User: I want to learn what makes a binder better against HTH-type transcriptional regulator SarZ. The sequence I have may be only one domain of it. The binder is a 63-residue minibinder.
Target: MAKTELKILIGLHRAVNYIDRQSTKIFSEYNLTMGQFAVLEALYHKGDMTIGQVQEKILSSSGTIPLIINNLEKRGYLIRKADSKDKRRCILHITAQGQELIGQVYPRNEARIIELMTHWTDEEKEQLAILLKKFGDEMNGEKD
Starting binder: SDPSDITQEFLDIANEDVADGEEDVAKARAAGSDDLAAYTARLKRFQNLRGMVLAQMERQRQQ

This is the structural model for those sequences.
């Protein structure tokens, strides 16, 4: 019976779209796209990364990430540094200006996401997280 | 009558999502946004979902 699975699939896509639209409203106040926020957030929390590492983490098309990085560099939010182990590779580094921006945007976005989920109890949120984790376990389940 | 059936409400939702996605792509394209590829992919996903809804509703009519 595909009806229930279709409803779940529709619900998942709508939930992600709804959350993304709320976050995008916040990002737009800082003239950030969702992709720009994702790259800055990754650098802020994970530290310096190569372009390949950013692409893998964000799961975006390879044609999109270079454009996002160029736009962030033009705005002074990140710089490219030479990789000390391979001078042909660039390491992306978030600037002090980028850190200041993310420091303002990230807490607002986090608070909004929490607010969006207040219609669920803590127990319901925990159970939903467990159910959704099963997709991740299936994709990675036999690889250590 | 089957409470699990895909209803007109699901199709109305799917149509709204496609329409919203079309608007987002148009805005991103006009602005030269570096999110254009992401919005384009999202529109495609909602178009595919609408297709699944329509196909399921057609199967229900034939039962």
């Amino acid at each position: 019976m595909a009806k229930t699975e279709l409803k779940i699939l529709i619900g998942l896509h709508r939930a992600v779209n709804y959350i993304d639209r709320q976050s995008t409203k916040i990002f737009s106040e800082y003239n950030l796209t969702m992709g720009q926020f994702a790259v800055l957030e990754a650098l802020y929390h994970k530290g310096d990364m190569t372009i390949g590492q950013v692409q893998e983490k964000i799961l975006s098309s390879s044609g999109t990430i270079p454009l996002i990085i160029n736009n962030l560099e033009k705005r002074g939010y990140l710089i490219r540094k030479a990789d000390s182990k391979d001078k042909r590779r660039c390491i992306l580094h978030i600037t002090a200006q980028g850190q200041e921006l993310i420091g303002q945007v990230y807490p607002r976005n986090e608070a909004r996401i929490i607010e969006l989920m207040t219609h669920w109890t803590d127990e319901e949120k925990e159970q939903l997280a467990i159910l959704l984790k099963k997709f991740g376990d299936e994709m990675n389940g036999e690889k250590d | 009558s089957d409470p699990s059936d895909i209803t007109q409400e699901f199709l109305d939702i799917a149509n709204e999502d496609v329409a919203d996605g079309e608007e987002d792509v148009a805005k991103a394209r006009a602005a030269g946004s570096d999110d254009l590829a992401a919005y384009t992919a999202r529109l495609k996903r909602f178009q595919n979902l609408r297709g699944m809804v329509l196909a399921q509703m057609e199967r229900q009519r034939q039962q």
How does the starting design sit?

Reply: It lies along a helical stretch of the target running from Lys3 to Asn17, and it also reaches a second patch around Thr33 to Gln36, Leu67, Ile68 and Asn71. The binder's N-terminal loop puts Asp2 and Asp5 in salt bridges with the target's Lys3. From the first helix, Phe10 packs on Lys7 and Ile10, and Asp17 pairs with Arg14. The loop residue Asp34 and its neighbor Asp35 hold the second patch. The second helix lays Phe46, Leu49 and Met52 along the target's His13, Leu9 and Leu6. All of this, like every effect we discuss, comes from a structure prediction model, and real binding may differ.

User: Claim: the Q60I mutant and the parent sequence bind the target about equally. True or false?

Reply: In the parent sequence, Gln60, near the end of the second helix, packs on the target's Lys3. The claim is false; the mutant is predicted to bind worse. Ile60 finds no lasting contact, and Asp2's salt bridge with Lys3 disappears too. Perhaps a greasy side chain is simply a poor partner for a charged lysine. The parent sequence stays.

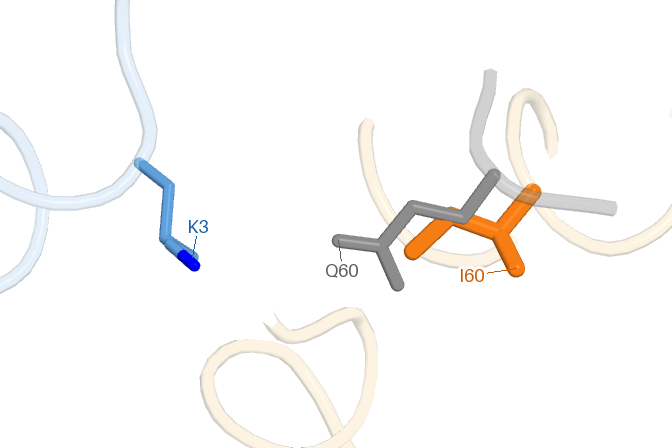
Close-up of Q60I, with the old side chain gray, the new one orange and the target's Lys3 blue. These views use one predicted model apiece and draw its polar contacts as dashes; the text goes by what most predictions agree on, which may be fewer bonds.

User: Rank D17N/D35N against the parent sequence: which binds more strongly?

Reply: Asp17 packs on and pairs with the target's Arg14. Asp35 packs on Thr33 and Met34, and its side chain hydrogen-bonds to the backbone of Met34 and Gly35. The parent sequence is predicted to be far stronger. The model finds no trustworthy placement for the mutant, so there are no new contacts to read. Both edits remove a negative charge, which may matter opposite Arg14, but the pair can't tell us which edit does the damage.

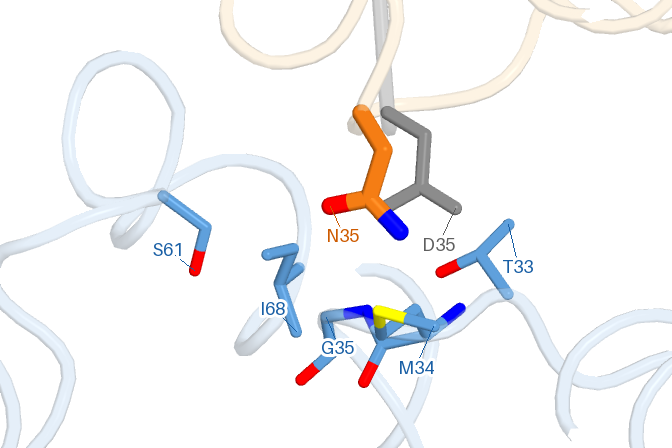
Close-up of D35N beside the target's Thr33, Met34, Gly35, Ser61 and Ile68.

User: Is binding lost with D34K?

Reply: Asp34 sits in the loop before the second helix, hydrogen-bonding to the target's Thr33, Gln36 and Asn71 and packing on Gln36, Leu67 and Ile68. Yes, binding is predicted to fall sharply, and again no dependable pose emerges. Lysine is longer and carries the opposite charge, so it probably can't stand in for aspartate here. The parent sequence is unchanged.

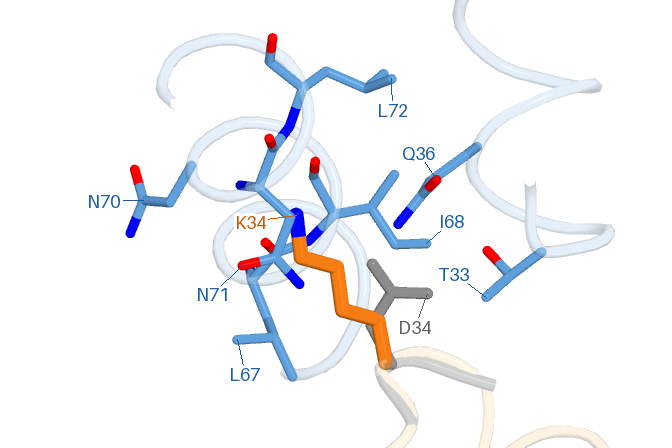
Close-up of D34K laid onto the earlier design's pose, near the target's Thr33, Gln36, Leu67, Ile68 and Asn71.

User: Is F46M harmful or helpful to the complex with the target?

Reply: Phe46, in the second helix, packs on the target's His13 and Asn17. The edit is helpful, by prediction. Met46 keeps His13 but leaves Asn17, and the binder's Arg42 loses its hydrogen bond to Asn17. The contacts therefore don't explain the gain. F46M is carried forward into the parent sequence.

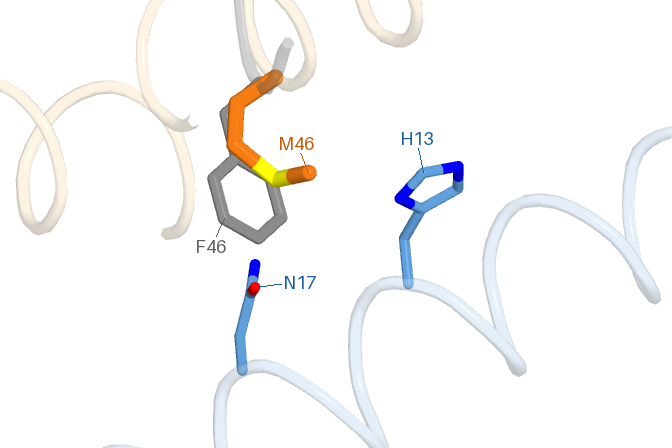
Close-up of F46M beside the target's His13 and Asn17.

User: Give a verdict on S4N: tighter, looser or the same?

Reply: Ser4, in the N-terminal loop, packs on the target's Lys3, while its backbone hydrogen-bonds to Lys7. The verdict is about the same predicted binding. Asn4 gives up the Lys3 contact but keeps the backbone bond, which doesn't rely on the side chain; that may be why little changes. The edit isn't kept.

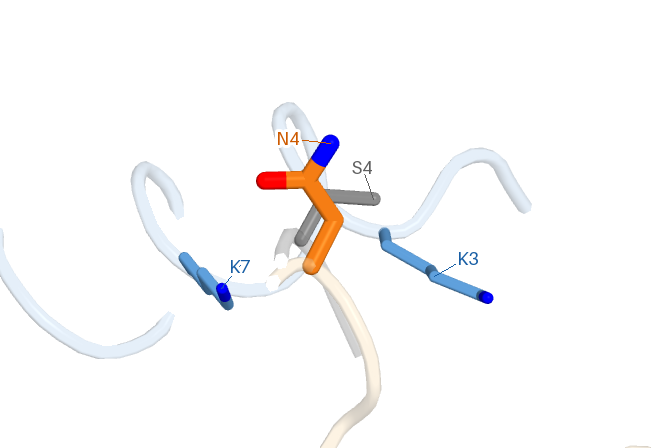
Close-up of S4N with the target's Lys3 and Lys7.

User: Claim: A14V and the parent sequence bind about equally. True or false?

Reply: Ala14, in the first helix, has no steady contact with the target. False; the mutant is predicted to bind better. Val14 now lightly touches the target's Ile10, and Leu49 comes to pack there as well. The likely reason is size: valine offers more greasy surface than alanine next to an isoleucine. A14V joins F46M in the parent sequence.

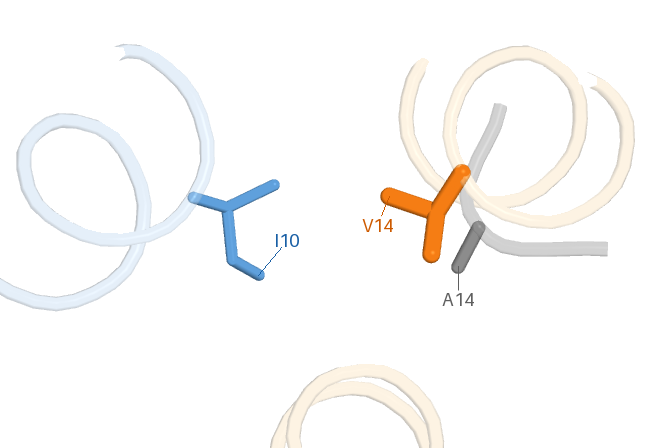
Close-up of A14V beside the target's Ile10.

User: Rank F10Q against the parent sequence. Which is stronger?

Reply: Phe10 packs on the target's Lys7 and Ile10. Neither is; they're predicted to be about level. Gln10 keeps Lys7 and drops Ile10, while Met46 regains its packing on His13. The aromatic ring at position 10 seems to be worth little by itself. The parent sequence stays.

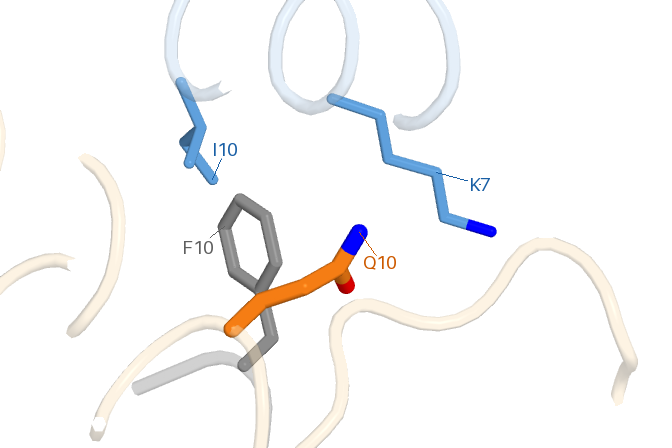
Close-up of F10Q with the target's Lys7 and Ile10.

User: Is binding lost with D34S?

Reply: Asp34 still holds the target's Thr33, Gln36 and Asn71 by hydrogen bonds and packs on Gln36, Leu67 and Ile68. Yes, binding is predicted to decline, though less drastically than with lysine. Ser34 keeps only the bond to Thr33 and the packing on Ile68. A smaller, uncharged side chain probably can't cover the same ground. The edit is dropped.

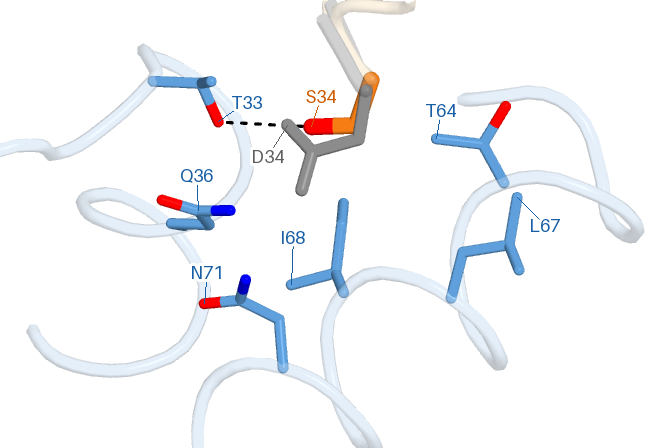
Close-up of D34S among the target's Thr33, Gln36, Leu67, Ile68 and Asn71.

User: Is I13E/Q56V harmful or helpful?

Reply: Ile13, in the first helix, packs on the target's Arg14; Gln56, in the second, packs on Lys3 and Leu6. Neither; the pair is predicted to be roughly neutral. Glu13 forms a salt bridge with Arg14, as opposite charges can, and Val56 keeps Leu6. Meanwhile the binder's Asp17 loses its contacts with the target's Asn17 and Arg21, which may offset the gain. The parent sequence stands.

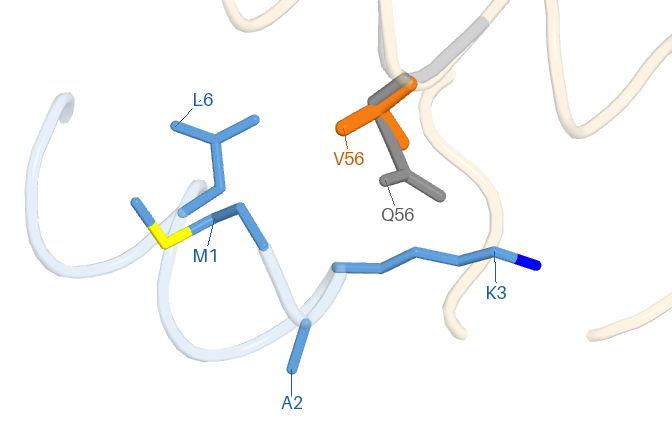
Close-up of Q56V near the target's Met1, Ala2, Lys3 and Leu6.

User: Give a verdict on F10D/D17L: tighter, looser or the same?

Reply: Phe10 packs on the target's Lys7 and Ile10. Asp17 packs on Arg14, hydrogen-bonds to the target's Asn17 and pairs with Arg21. The verdict is tighter, as predicted. Asp10 makes a salt bridge with Lys7, and Leu17 packs on His13, Arg14 and Asn17. An acid facing a lysine is a sensible match, but the two edits arrive together, so the credit can't be divided. Both enter the parent sequence, alongside F46M and A14V.

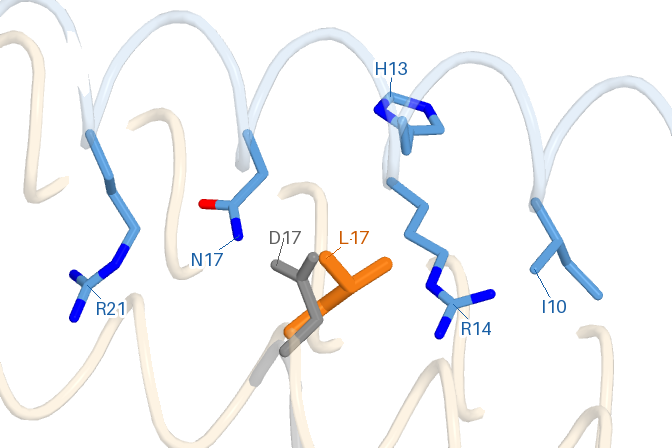
Close-up of D17L beside the target's Ile10, His13, Arg14, Asn17 and Arg21.

User: Claim: S4G and the parent sequence bind about equally. True or false?

Reply: Ser4 now only grazes the target's Lys3, Thr4 and Lys7. True, by prediction: about equally. Gly4 still brushes Lys3 and Lys7. With so little contact at stake, removing the side chain probably costs little. The edit isn't adopted.

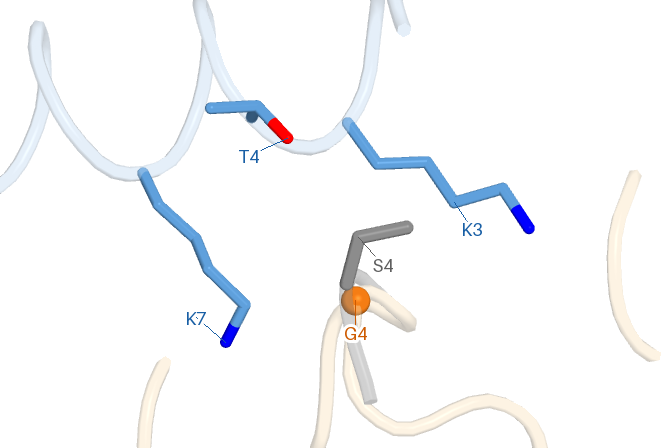
Close-up of S4G near the target's Lys3, Thr4 and Lys7.

User: Rank M52I against the parent sequence.

Reply: Met52, in the second helix, makes light contact with the target's Met1, Leu6 and Leu9. Neither ranks higher; they look equivalent in the prediction. Ile52 packs more firmly on Leu6 alone. One greasy side chain replaces another, which may be why the balance holds. The parent sequence remains.

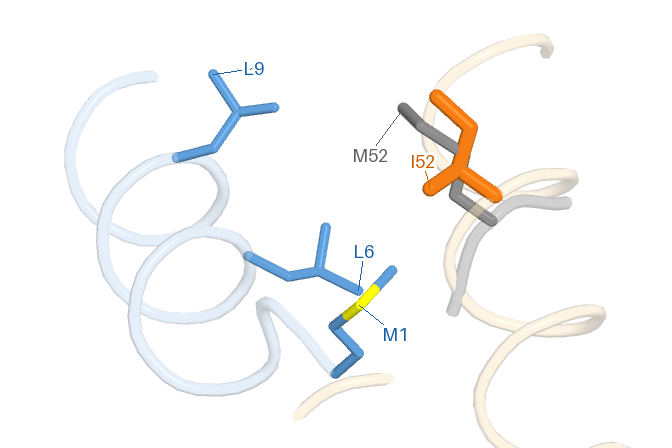
Close-up of M52I with the target's Met1, Leu6 and Leu9.

User: Is binding lost with I13W/L17A?

Reply: Ile13 packs on the target's Ile10 and Arg14, and Leu17 on His13, Arg14 and Asn17. No, predicted binding is preserved. Trp13 takes over His13, Arg14 and Asn17, while Ala17 scarcely meets Asn17. The larger tryptophan may be making up for the smaller alanine, though the pair can't prove it. Neither edit is kept.

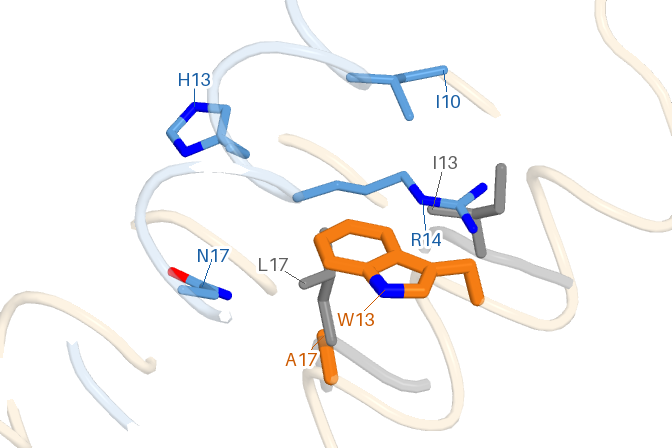
Close-up of I13W/L17A beside the target's Ile10, His13, Arg14 and Asn17.

User: Is A37Q harmful or helpful?

Reply: Ala37, early in the second helix, just grazes the target's Thr64. Neither; the model expects a roughly neutral effect. The longer Gln37 packs properly on Thr64, yet that extra contact brings no clear predicted gain. The contacts don't say why. The parent sequence stays.

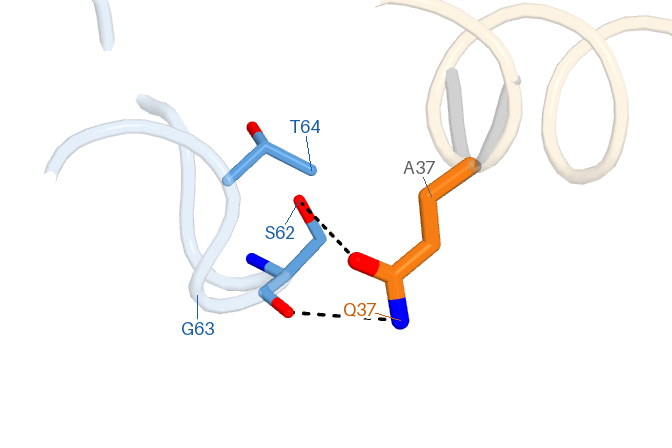
Close-up of A37Q near the target's Ser62, Gly63 and Thr64.

User: Give a verdict on D35Q: tighter, looser or the same?

Reply: Asp35's side chain hydrogen-bonds to the backbone of the target's Met34 and Gly35. The verdict is about the same, as predicted. Gln35 bonds to the backbone of Ser62 instead and packs on Thr33. It's still polar, so it can probably trade one hydrogen bond for another. The edit isn't carried forward.

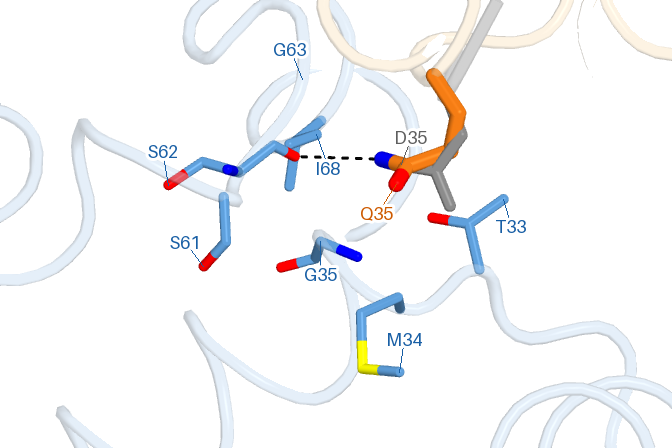
Close-up of D35Q with the target's Thr33, Met34, Gly35, Ser62 and Ile68.

User: Claim: D20W and the parent sequence bind about equally. True or false?

Reply: The binder's Asp20, in the first helix, hydrogen-bonds to the target's Asn17 and both packs on and pairs with Arg21. True, about equally, in the prediction. Trp20 loses the charge but packs on Tyr18 and Arg21. Its broad aromatic surface may compensate for the missing salt bridge. The parent sequence is unchanged.

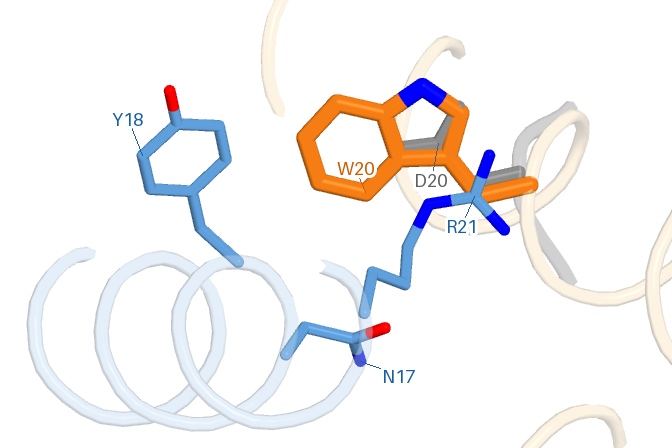
Close-up of D20W beside the target's Asn17, Tyr18 and Arg21.

User: Rank E23D/D34S against the parent sequence.

Reply: Glu23, in the first helix, pairs with the target's Arg21. Asp34 has its hydrogen bonds to Thr33, Gln36 and Asn71, plus its packing on Gln36, Leu67 and Ile68. The parent sequence is predicted to bind more strongly. Asp23 keeps the salt bridge, whereas Ser34 keeps only the packing on Leu67 and Ile68. The lost hydrogen bonds are the likelier cause, though the edits are tested together.

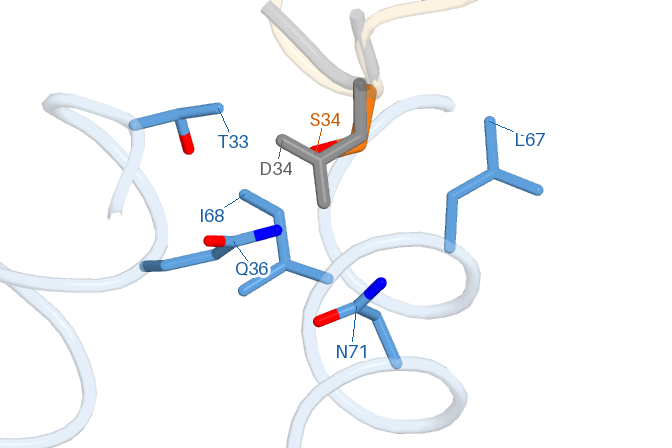
Close-up of D34S among the target's Thr33, Gln36, Leu67, Ile68 and Asn71.

User: Is binding lost with D2H/D35L?

Reply: Asp2 pairs with the target's Lys3, and Asp35 hydrogen-bonds to the backbone of Met34 and Gly35. Yes, a large decline is predicted. His2 finds no steady contact, and Leu35 only packs on Thr33. Asp34 also loses its packing on Gln36 and its hydrogen bond to Asn71. Leucine's side chain can't hydrogen-bond, which may contribute, but the two edits can't be separated. The parent sequence stays.

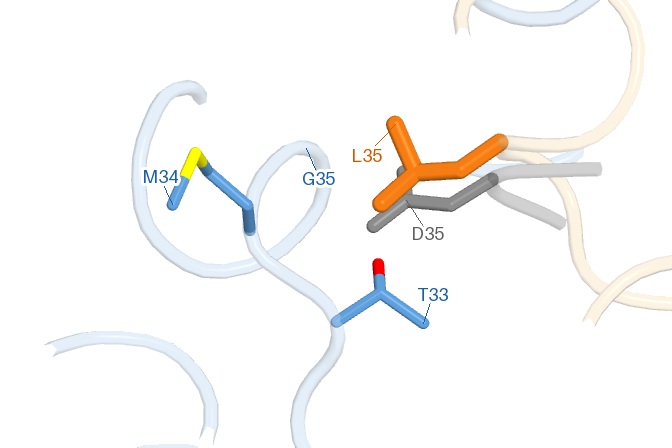
Close-up of D35L near the target's Thr33, Met34 and Gly35.

User: Is D35L/R42H harmful or helpful?

Reply: Asp35 makes those same hydrogen bonds to the target's backbone, and the binder's Arg42, in the second helix, pairs with the target's Asp20. Harmful, and by a wide margin in the prediction. Leu35 again packs only on Thr33, His42 merely brushes Asn17, and Asp34 loses its hydrogen bonds to Thr33 and Asn71. Losing polar contacts at both sites may explain it, with the blame undivided. Neither edit is kept.

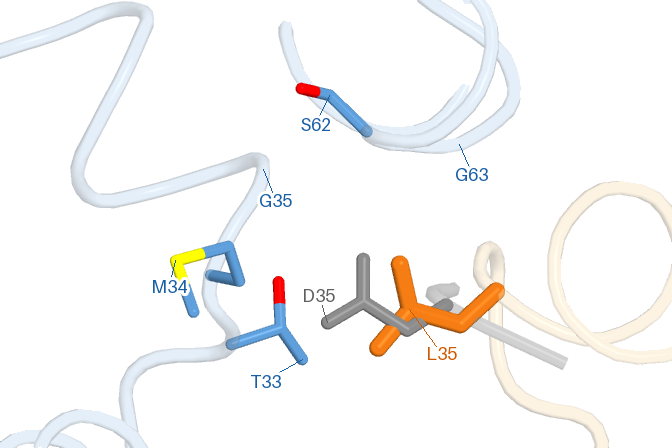
Close-up of D35L with the target's Thr33, Met34, Gly35, Ser62 and Gly63.

User: Which design is the best overall?

Reply: It's the parent sequence carrying F46M, A14V, F10D and D17L, predicted to bind far more strongly than the starting design.
Best design: SDPSDITQEDLDIVNELVADGEEDVAKARAAGSDDLAAYTARLKRMQNLRGMVLAQMERQRQQ

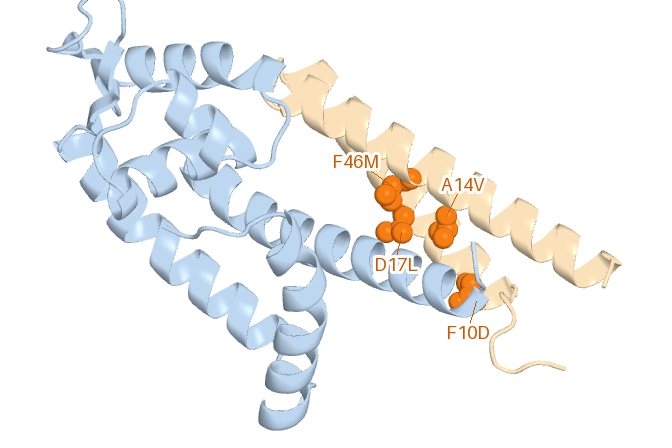
The whole final complex, with the target pale blue, the binder pale orange and the side chains that differ from the start shown as orange spheres.

User: So what does this target want from a binder?

Reply: The predictions favor three things.

First, a small acid at position 34. Asp34 ties together the target's Thr33, Gln36 and Asn71; lysine there is expected to be very costly, and serine costly too. Next door, position 35 seems to want a polar side chain that can hydrogen-bond. Glutamine holds about level with aspartate in the predictions, while leucine appears in two badly weakened pairs and asparagine in another, so the warning against those two is less certain.

Second, greasy side chains of the right size facing the target's first helical stretch. Valine is favored over alanine at 14, near Ile10, and methionine over phenylalanine at 46, near His13. Leucine at 17 arrives with Asp10, so its own share is unknown.

Third, acids near the target's basic residues: Asp2 and Asp5 by Lys3, Asp10 by Lys7, and Glu23 and Asp24 by Arg21. Not every charge is essential, since tryptophan replaces the binder's Asp20 without a clear predicted loss.

Positions 4, 37 and 52 tolerate the changes tried, and 13 does so within pairs. What to avoid is isoleucine at 60, lysine or serine at 34 and, more tentatively, leucine at 35. Nor does an added contact guarantee a better prediction, as A37Q shows.